A minibinder against a NifX family protein

The target was a predicted Fe-Mo cluster-binding protein of the NifX family, from Bacillota: MKVAIAVDEGSVAQHFGKCQEYAIFDVLEGRIANLKYVANPGHKPGFLPPYLKGLNVDCIIAGGMGQKALTLFAENNITPILGVSGQVNQVIDDFVQGKIESGVSLCTHPDGQHDGCDGHC

The starting design was a helical minibinder of 92 residues: SLRELKEGAKELSKDKIRFFIRMLENQLKNIDSGKKSSPIYALANLMFVLGAQNGEILPYDPNKYKGMSKEELRKKLEELIKILKEVLKEKQ

The two are predicted to dock like this:
């Protein structure tokens, strides 16, 4: 299975298409192989999902993506893993172990801030 | 429906099924420790993935699940793990 992570400055990028590069690696029987970094070719409408398919990518890891991108990844049989943050090396290890922690908490404090806190109790 | 979820899971590769099983099992541990945020986002992600395998491109929306109790969330994850394990066994 070949996995791509959208990367900005060593961390998982908030948007799959607005990143500096992709960390691309193989996962085989719980082991990582062939880790390489590929520069983002540029964010054009509809370009990146077929581009990543041409690199034989099976999964894309990012903080998020828009609905058009989700549709194109589905059409290219690339599975999105969303809501991921943190340092890329840690995320790679967590992915292999199935320990991906997802979700940026959208916190709504009692005084009402909308900058993305989930309403957990 | 459970039937539709199982049909979507059949379209996933064995490696993807194994990843999601392990991910959900780790999220059950988060529920046991009292955490709901990561399990909700994992649920939303898997529900999107399974729907897309059936040609149903629905919005990725973790907020849809934030009203679930801890017990409801556990039951849903356990149900999904059972479906994924059944599909994996049938592919072997």
């Amino acid at each position: 299975m070949k996995v791509a992570i959208a990367v900005d400055e060593g961390s998982v990028a908030q948007h799959f298409g607005k990143c500096q590069e992709y960390a691309i690696f193989d996962v085989l029987e719980g082991r990582i192989a062939n880790l390489k970094y590929v520069a983002n070719p540029g964010h054009k409408p509809g370009f990146l999902p077929p581009y990543l398919k041409g690199l034989n990518v099976d999964c894309i890891i990012a903080g998020g993506m828009g609905q058009k991108a989700l549709t194109l990844f589905a059409e290219n049989n690339i599975t999105p893993i969303l809501g991921v943050s943190g340092q890329v090396n840690q995320v790679i290890d967590d992915f292999v172990q199935g320990k991906i922690e997802s979700g940026v908490s959208l916190c709504t404090h009692p005084d009402g801030q909308h900058d993305g806190c989930d309403g957990h109790c | 429906s459970l039937r539709e979820l199982k049909e979507g899971a059949k379209e996933l590769s064995k490696d993807k099924i194994r990843f999601f099983i392990r991910m959900l099992e780790n999220q059950l541990k988060n529920i046991d420790s009292g955490k709901k945020s990561s399990p909700i986002y994992a649920l939303a992600n898997l529900m999107f993935v399974l729907g897309a395998q059936n040609g149903e491109i629905l919005p990725y929306d973790p907020n849809k699940y934030k009203g679930m109790s801890k017990e409801e969330l556990r039951k849903k994850l356990e149900e999904l793990i059972k479906i994924l394990k059944e599909v994996l066994k049938e592919k072997q």

The site on the target centered on the strand from T79 to L82, bordered by M1, D58 and C59, the helix bearing L70 and T71, and the stretch from F95 to G103. The binder met it with its second helix (including K16, F19 and F20), its third helix (including Y41, N45 and F48) and the following loop. All structures here were computed, so every effect on binding is a prediction and none a measurement. Edits always refer to the binder, and each round was compared with the parent sequence, the best design up to that point.

In round 1, N26S+Y60R was predicted to impair binding. The shorter serine lost the hydrogen bond from N26 to the backbone of target G98. Y60 had rested against target L70 and L82, whereas arginine kept only L82. A charged group probably suited that leucine patch poorly, but either edit could have caused the loss.

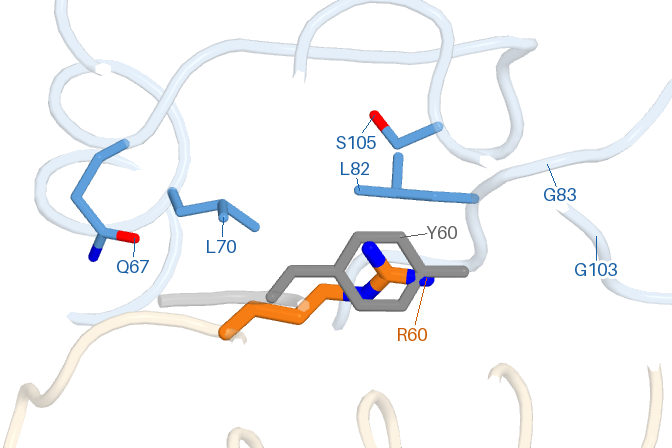
Y60R near target L70 and L82, with the old side chain in gray, the new one in orange and target residues in blue. Each close-up shows one of several predicted models, with close polar atoms joined by dashes; some don't hold up in repeat predictions, and the text doesn't count them.

Round 2 brought Y41F+K64P and a predicted loss. Y41 had lain against target G103, and phenylalanine reached S102 and V104 as well, but binder S38 lost its hydrogen bond to the target's S102 backbone. Position 64 made no lasting contact either way, though proline may have strained the binder's fourth helix.

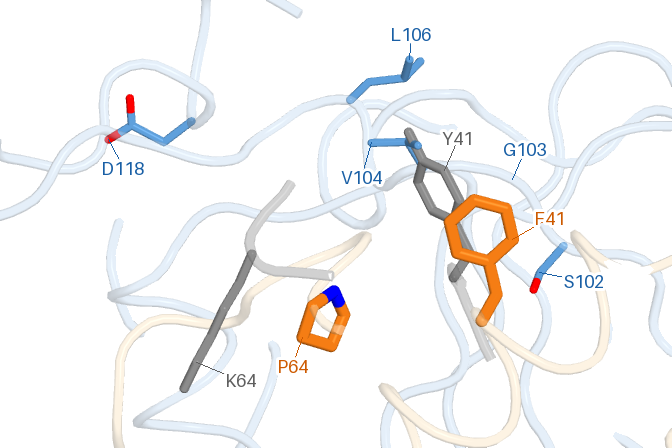
Y41F+K64P, with target S102, G103 and V104.

With R22W in round 3, the modelled interface deteriorated sharply. Arginine had sat against target G98, while tryptophan lay against V84 and D94 in a shifted pose. Binder K16, F19 and S38 lost their contacts with target C59, I100 and S102, respectively. The bulky, rigid indole apparently could not be accommodated in the original arrangement.

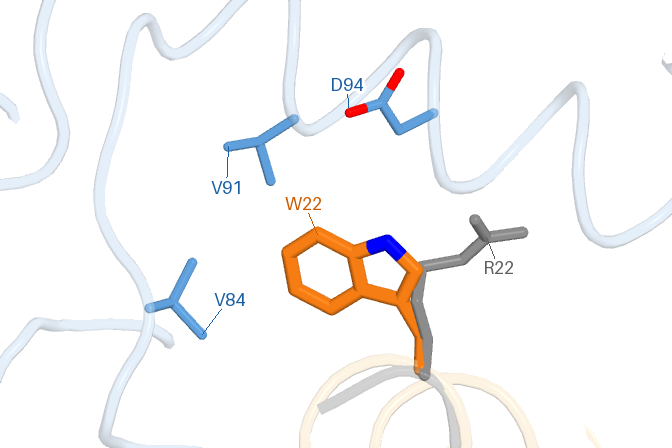
R22W near target V84, V91 and D94, with the old binder laid onto the new pose.

F19Y+L58V, in round 4, left predicted affinity about level. Tyrosine kept the ring against target I81 and F95 but lost I100, suggesting that this hydrophobic patch tolerated an added hydroxyl. Binder position 58 only grazed target Q67 as either leucine or valine.

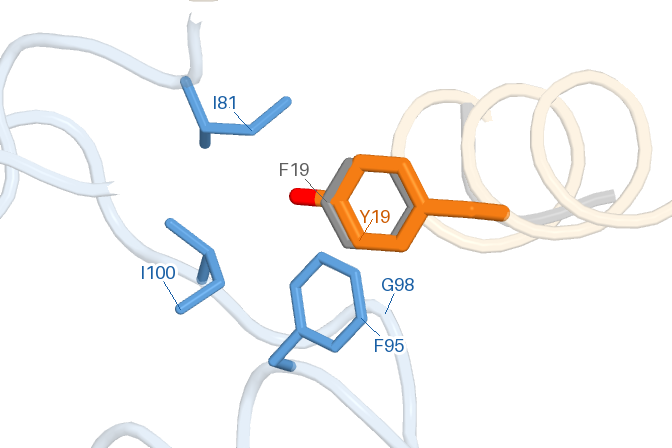
F19Y among target I81, F95, G98 and I100.

In round 5, K14L was expected to enhance affinity, and it was carried forward. Neither residue made a lasting contact with the target, so the interface offered no explanation. Leucine may have stabilized the second helix just before the residues that met the target.

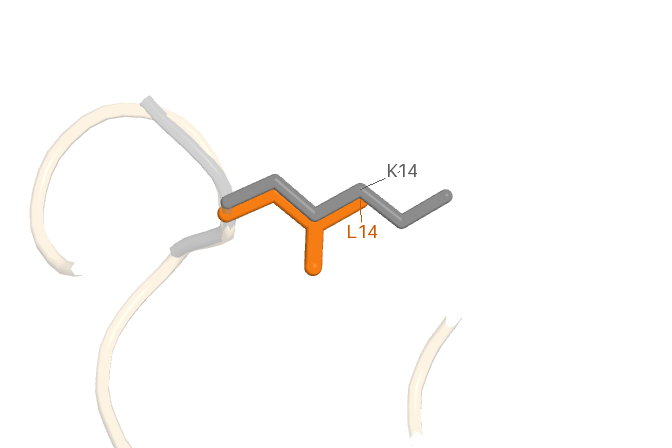
K14L, with no target residue near enough to be drawn.

F20N in round 6 gave a large predicted loss. The phenyl ring had covered target T79 and I81, and asparagine held neither, while binder D15 also lost touch with target M1. This single edit suggested that the strand needed a large nonpolar partner, which a short amide could not supply.

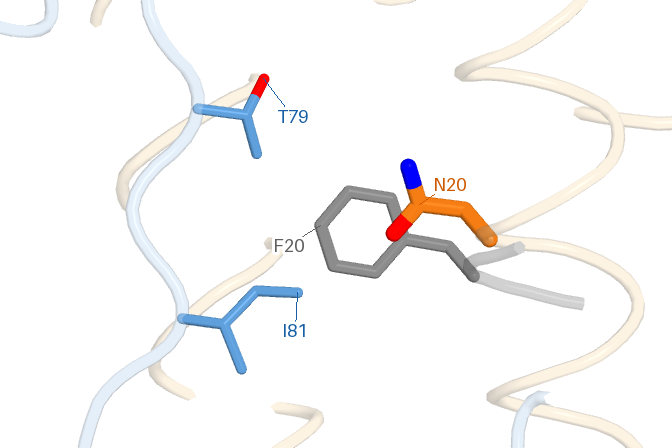
F20N beside target T79 and I81.

Round 7 introduced P39L+V49A, which was predicted to bind more tightly and became the parent sequence. Position 39 stayed clear of the target, and alanine only brushed target T79 where valine had pressed against it. Binder R22 gained a hydrogen bond to the backbone of target V96, while N26 lost its bond to G98. Replacing proline and a beta-branched residue may have favored the third helix, though neither edit was tested alone.

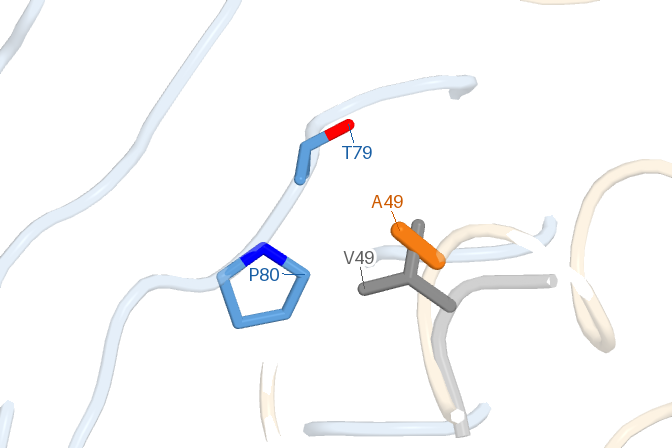
V49A beside target T79 and P80.

Y60L+K82S made no clear difference to predicted binding in round 8 and was not kept. Leucine met target L70 and L82 just as tyrosine had, so an aliphatic group seemed able to replace the ring. Binder position 82, in the fifth helix, had no lasting target contact before or after.

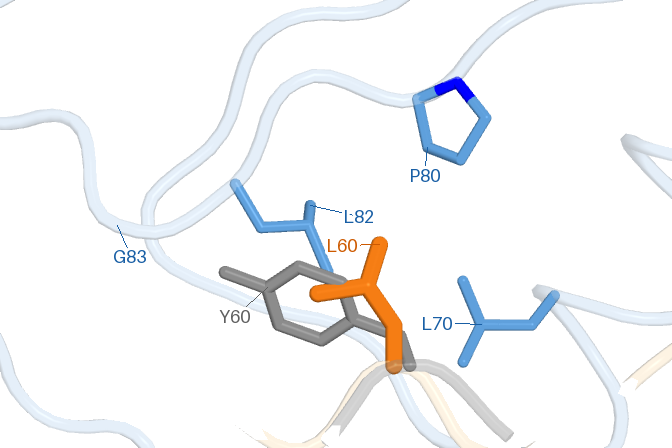
Y60L with target L70, P80 and L82.

Round 9 tested K82S alone, and expected affinity was again essentially unchanged. Neither lysine nor serine engaged the target, which implied that the preceding result had not concealed two opposing effects.

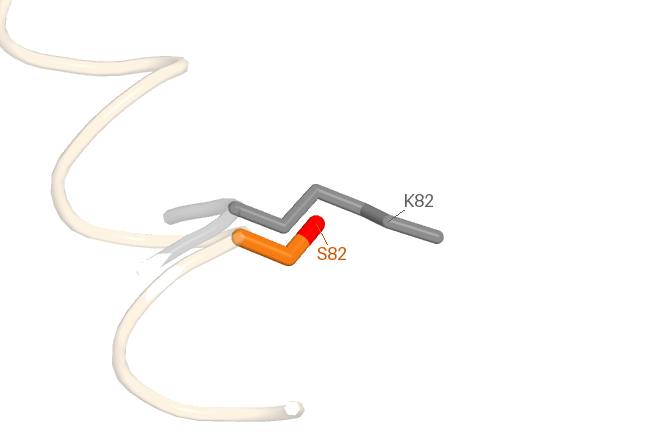
K82S, with no target residue within drawing range.

In round 10, F48L+K66R was expected to reduce affinity. Leucine retained the contacts of F48 with target L70 and P80, and arginine reached target C121 where lysine had skimmed D115. Binder Y60 gained a hydrogen bond to the target's L82 backbone but lost L70, and binder Q53 lost its bond to target N77. These rearrangements could not be assigned to either edit.

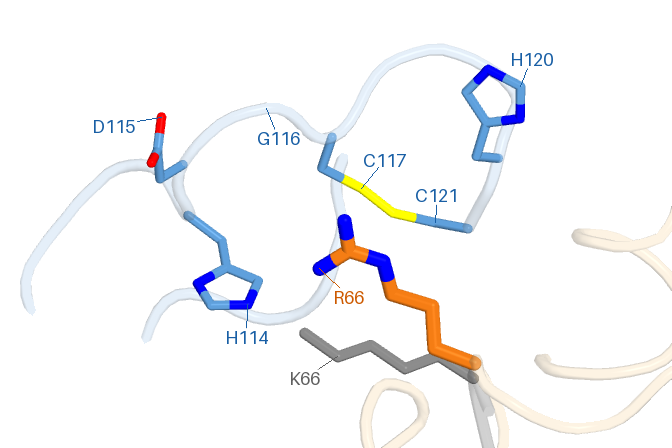
K66R near target D115, H120 and C121.

The modelled interface improved in round 11 with E11G+S33K+Y60L, and all three edits entered the parent sequence. Positions 11 and 33 did not engage the target, and L60 preserved the contacts with target L70 and L82. Binder Y41 now also met target L82, and I57 met A74. Since Y60L had appeared neutral earlier, the gain may have depended on the other edits or on the combination.

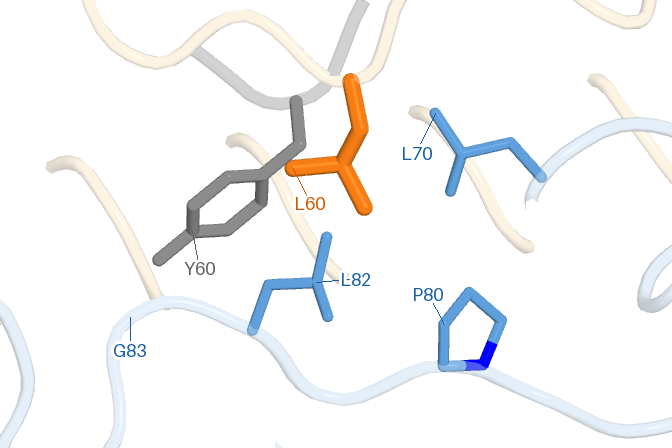
Y60L facing target L70, P80 and L82.

S37A, in round 12, was predicted to bind about as well as the parent sequence. Serine had lightly touched target S102 and G103, whereas alanine, along with binder I40, met target L106. The added nonpolar contact at this edge evidently counted for little.

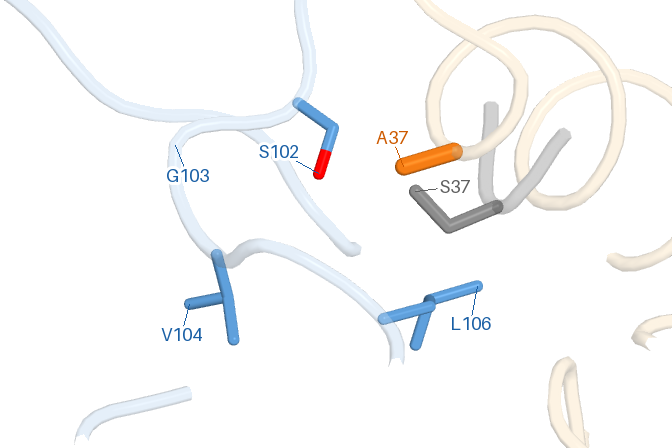
S37A near target S102, G103 and L106.

Round 13 combined K16S+I57Y+P59S and was predicted to impair binding severely, with no reliable placement of the binder. K16 had lain along target D58, C59 and T79, hydrogen bonding to T79 and the backbones of D58 and N77. Serine would be too short to do the same. However, I57 had covered target T71 and A74, and P59, near target Q67, may have stiffened the binder's loop, so the cause remained uncertain.

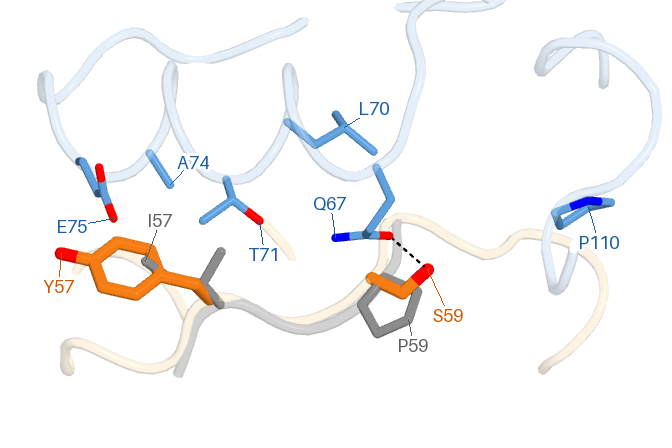
I57Y+P59S, with target Q67, L70, T71 and A74.

A predicted loss followed K35L+S37I+A49L in round 14. Position 35 gave up its faint contact with target E101 and S102, while I37 settled against target G103 and L49 against T79, both more closely than their predecessors. Binder D15 lost target M1, and Q53 its hydrogen bond to N77. The larger side chains may have wedged the surfaces apart, although no single edit could be blamed.

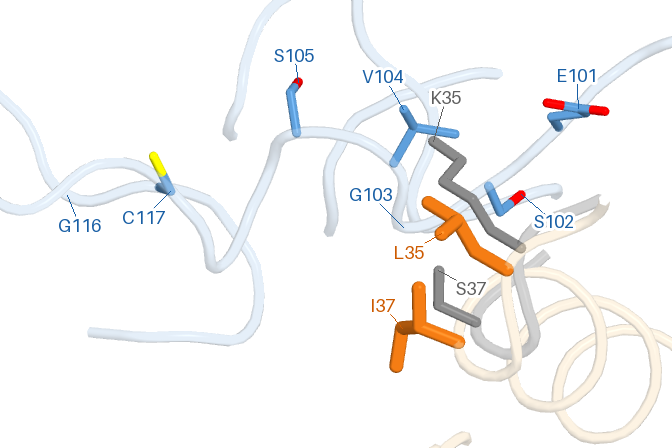
K35L+S37I near target E101, S102 and G103.

In round 15, F48L+L58E left the modelled affinity much as it was. L48 kept target L70 but not P80, and binder E58 stayed at the margin, near target Q67 and L70. Leucine thus seemed tolerable at position 48, hinting that the loss in round 10 involved K66R or the different parent sequence.

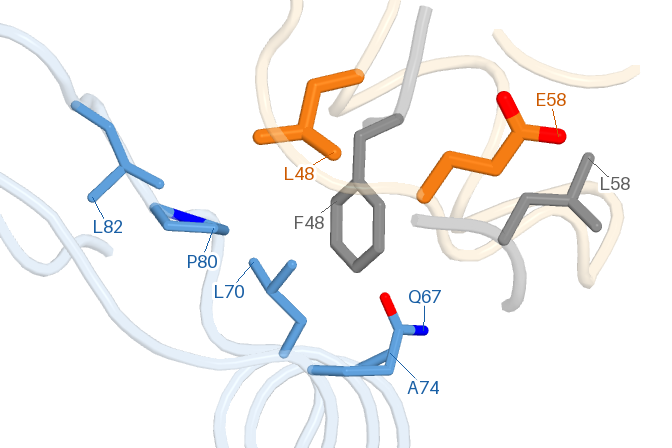
F48L+L58E with target Q67, L70 and P80.

R22I had little predicted effect in round 16. Arginine had hydrogen bonded to the backbone of target V96 and lain against Q97 and G98, which isoleucine merely brushed. The charge and hydrogen bond appeared dispensable, making bulk the likelier problem with tryptophan.

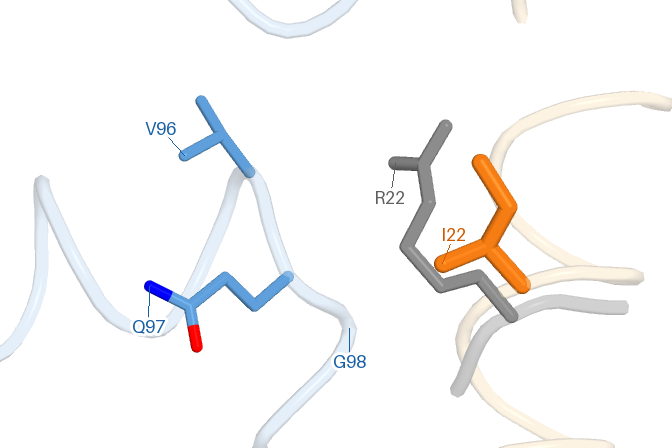
R22I beside target V96, Q97 and G98.

For D15N+S37T in round 17, neither gain nor loss was predicted. Asparagine met target M1 as aspartate had, suggesting that the negative charge was unnecessary. Threonine, like serine, made only glancing contact with target S102.

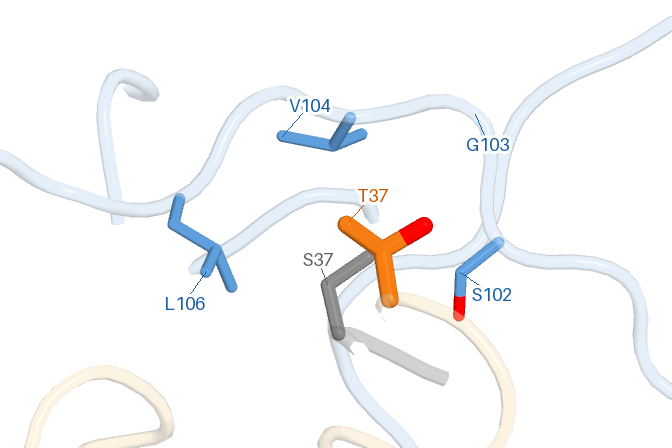
S37T near target S102 and G103.

Round 18, K33N+Y41T, was also expected to leave affinity about the same. Position 33 remained out of contact. Tyrosine had covered target L82, G83 and S102, which threonine scarcely reached, while the backbone of binder L60 gained a hydrogen bond to target T108. The ring at position 41 therefore did not seem essential.

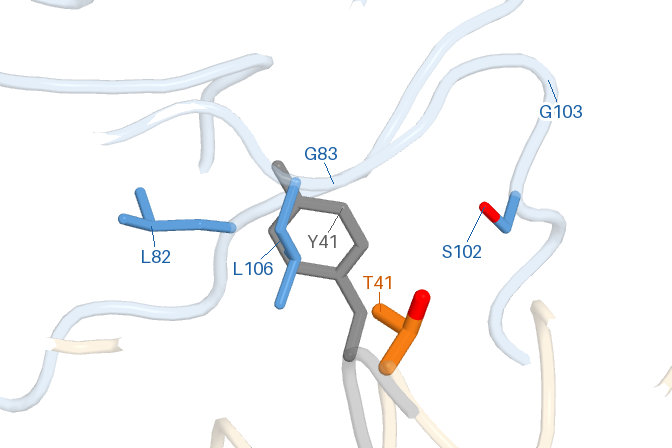
Y41T with target L82, G83 and S102.

In round 19, D15Y+F20D was predicted to bind far more weakly, and its pose could not be established with confidence. The parent sequence had placed D15 against target M1 and F20 across T79 and I81. A carboxylate on that largely nonpolar surface would be costly, consistent with the result for F20N, but the bulk of Y15 may also have contributed.

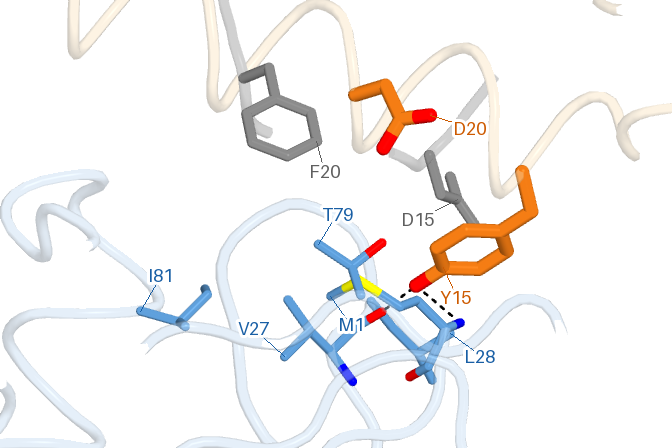
D15Y+F20D with target M1, T79 and I81.

The best design was the one from round 11, carrying E11G+K14L+S33K+P39L+V49A+Y60L. It was predicted to bind far better than the starting design, with a confidently modelled interface.

Its sequence was: SLRELKEGAKGLSLDKIRFFIRMLENQLKNIDKGKKSSLIYALANLMFALGAQNGEILPLDPNKYKGMSKEELRKKLEELIKILKEVLKEKQ

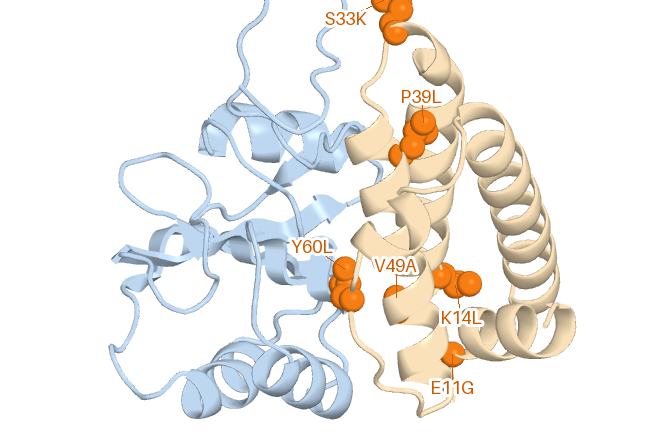
The whole final complex, with the target in pale blue, the binder in pale orange and side chains that differ from the start as orange spheres.

The predictions favored a binder that covered the target's T79 to L82 strand with nonpolar side chains and hydrogen bonded to the backbone around it. The clearest requirement was a large hydrophobic residue at position 20, over target T79 and I81. Beside it, an aromatic at 19 met I81 and F95, while phenylalanine or perhaps leucine at 48, and leucine or tyrosine at 60, covered the patch around L70. Binder K16, N26, S38 and N45 supplied backbone hydrogen bonds, and I57 covered target T71 and A74. These appeared worth keeping, though none was tested alone.

The predictions disfavored a small polar residue at 20 and tryptophan at 22 and, less certainly, shortening K16, placing a charge at 60 or enlarging 37 and 49 together. Positions 15, 22, 37, 41 and 58 tolerated some changes. Every predicted gain included an edit away from the interface, suggesting that support for the binder's own fold mattered alongside the contacts it made.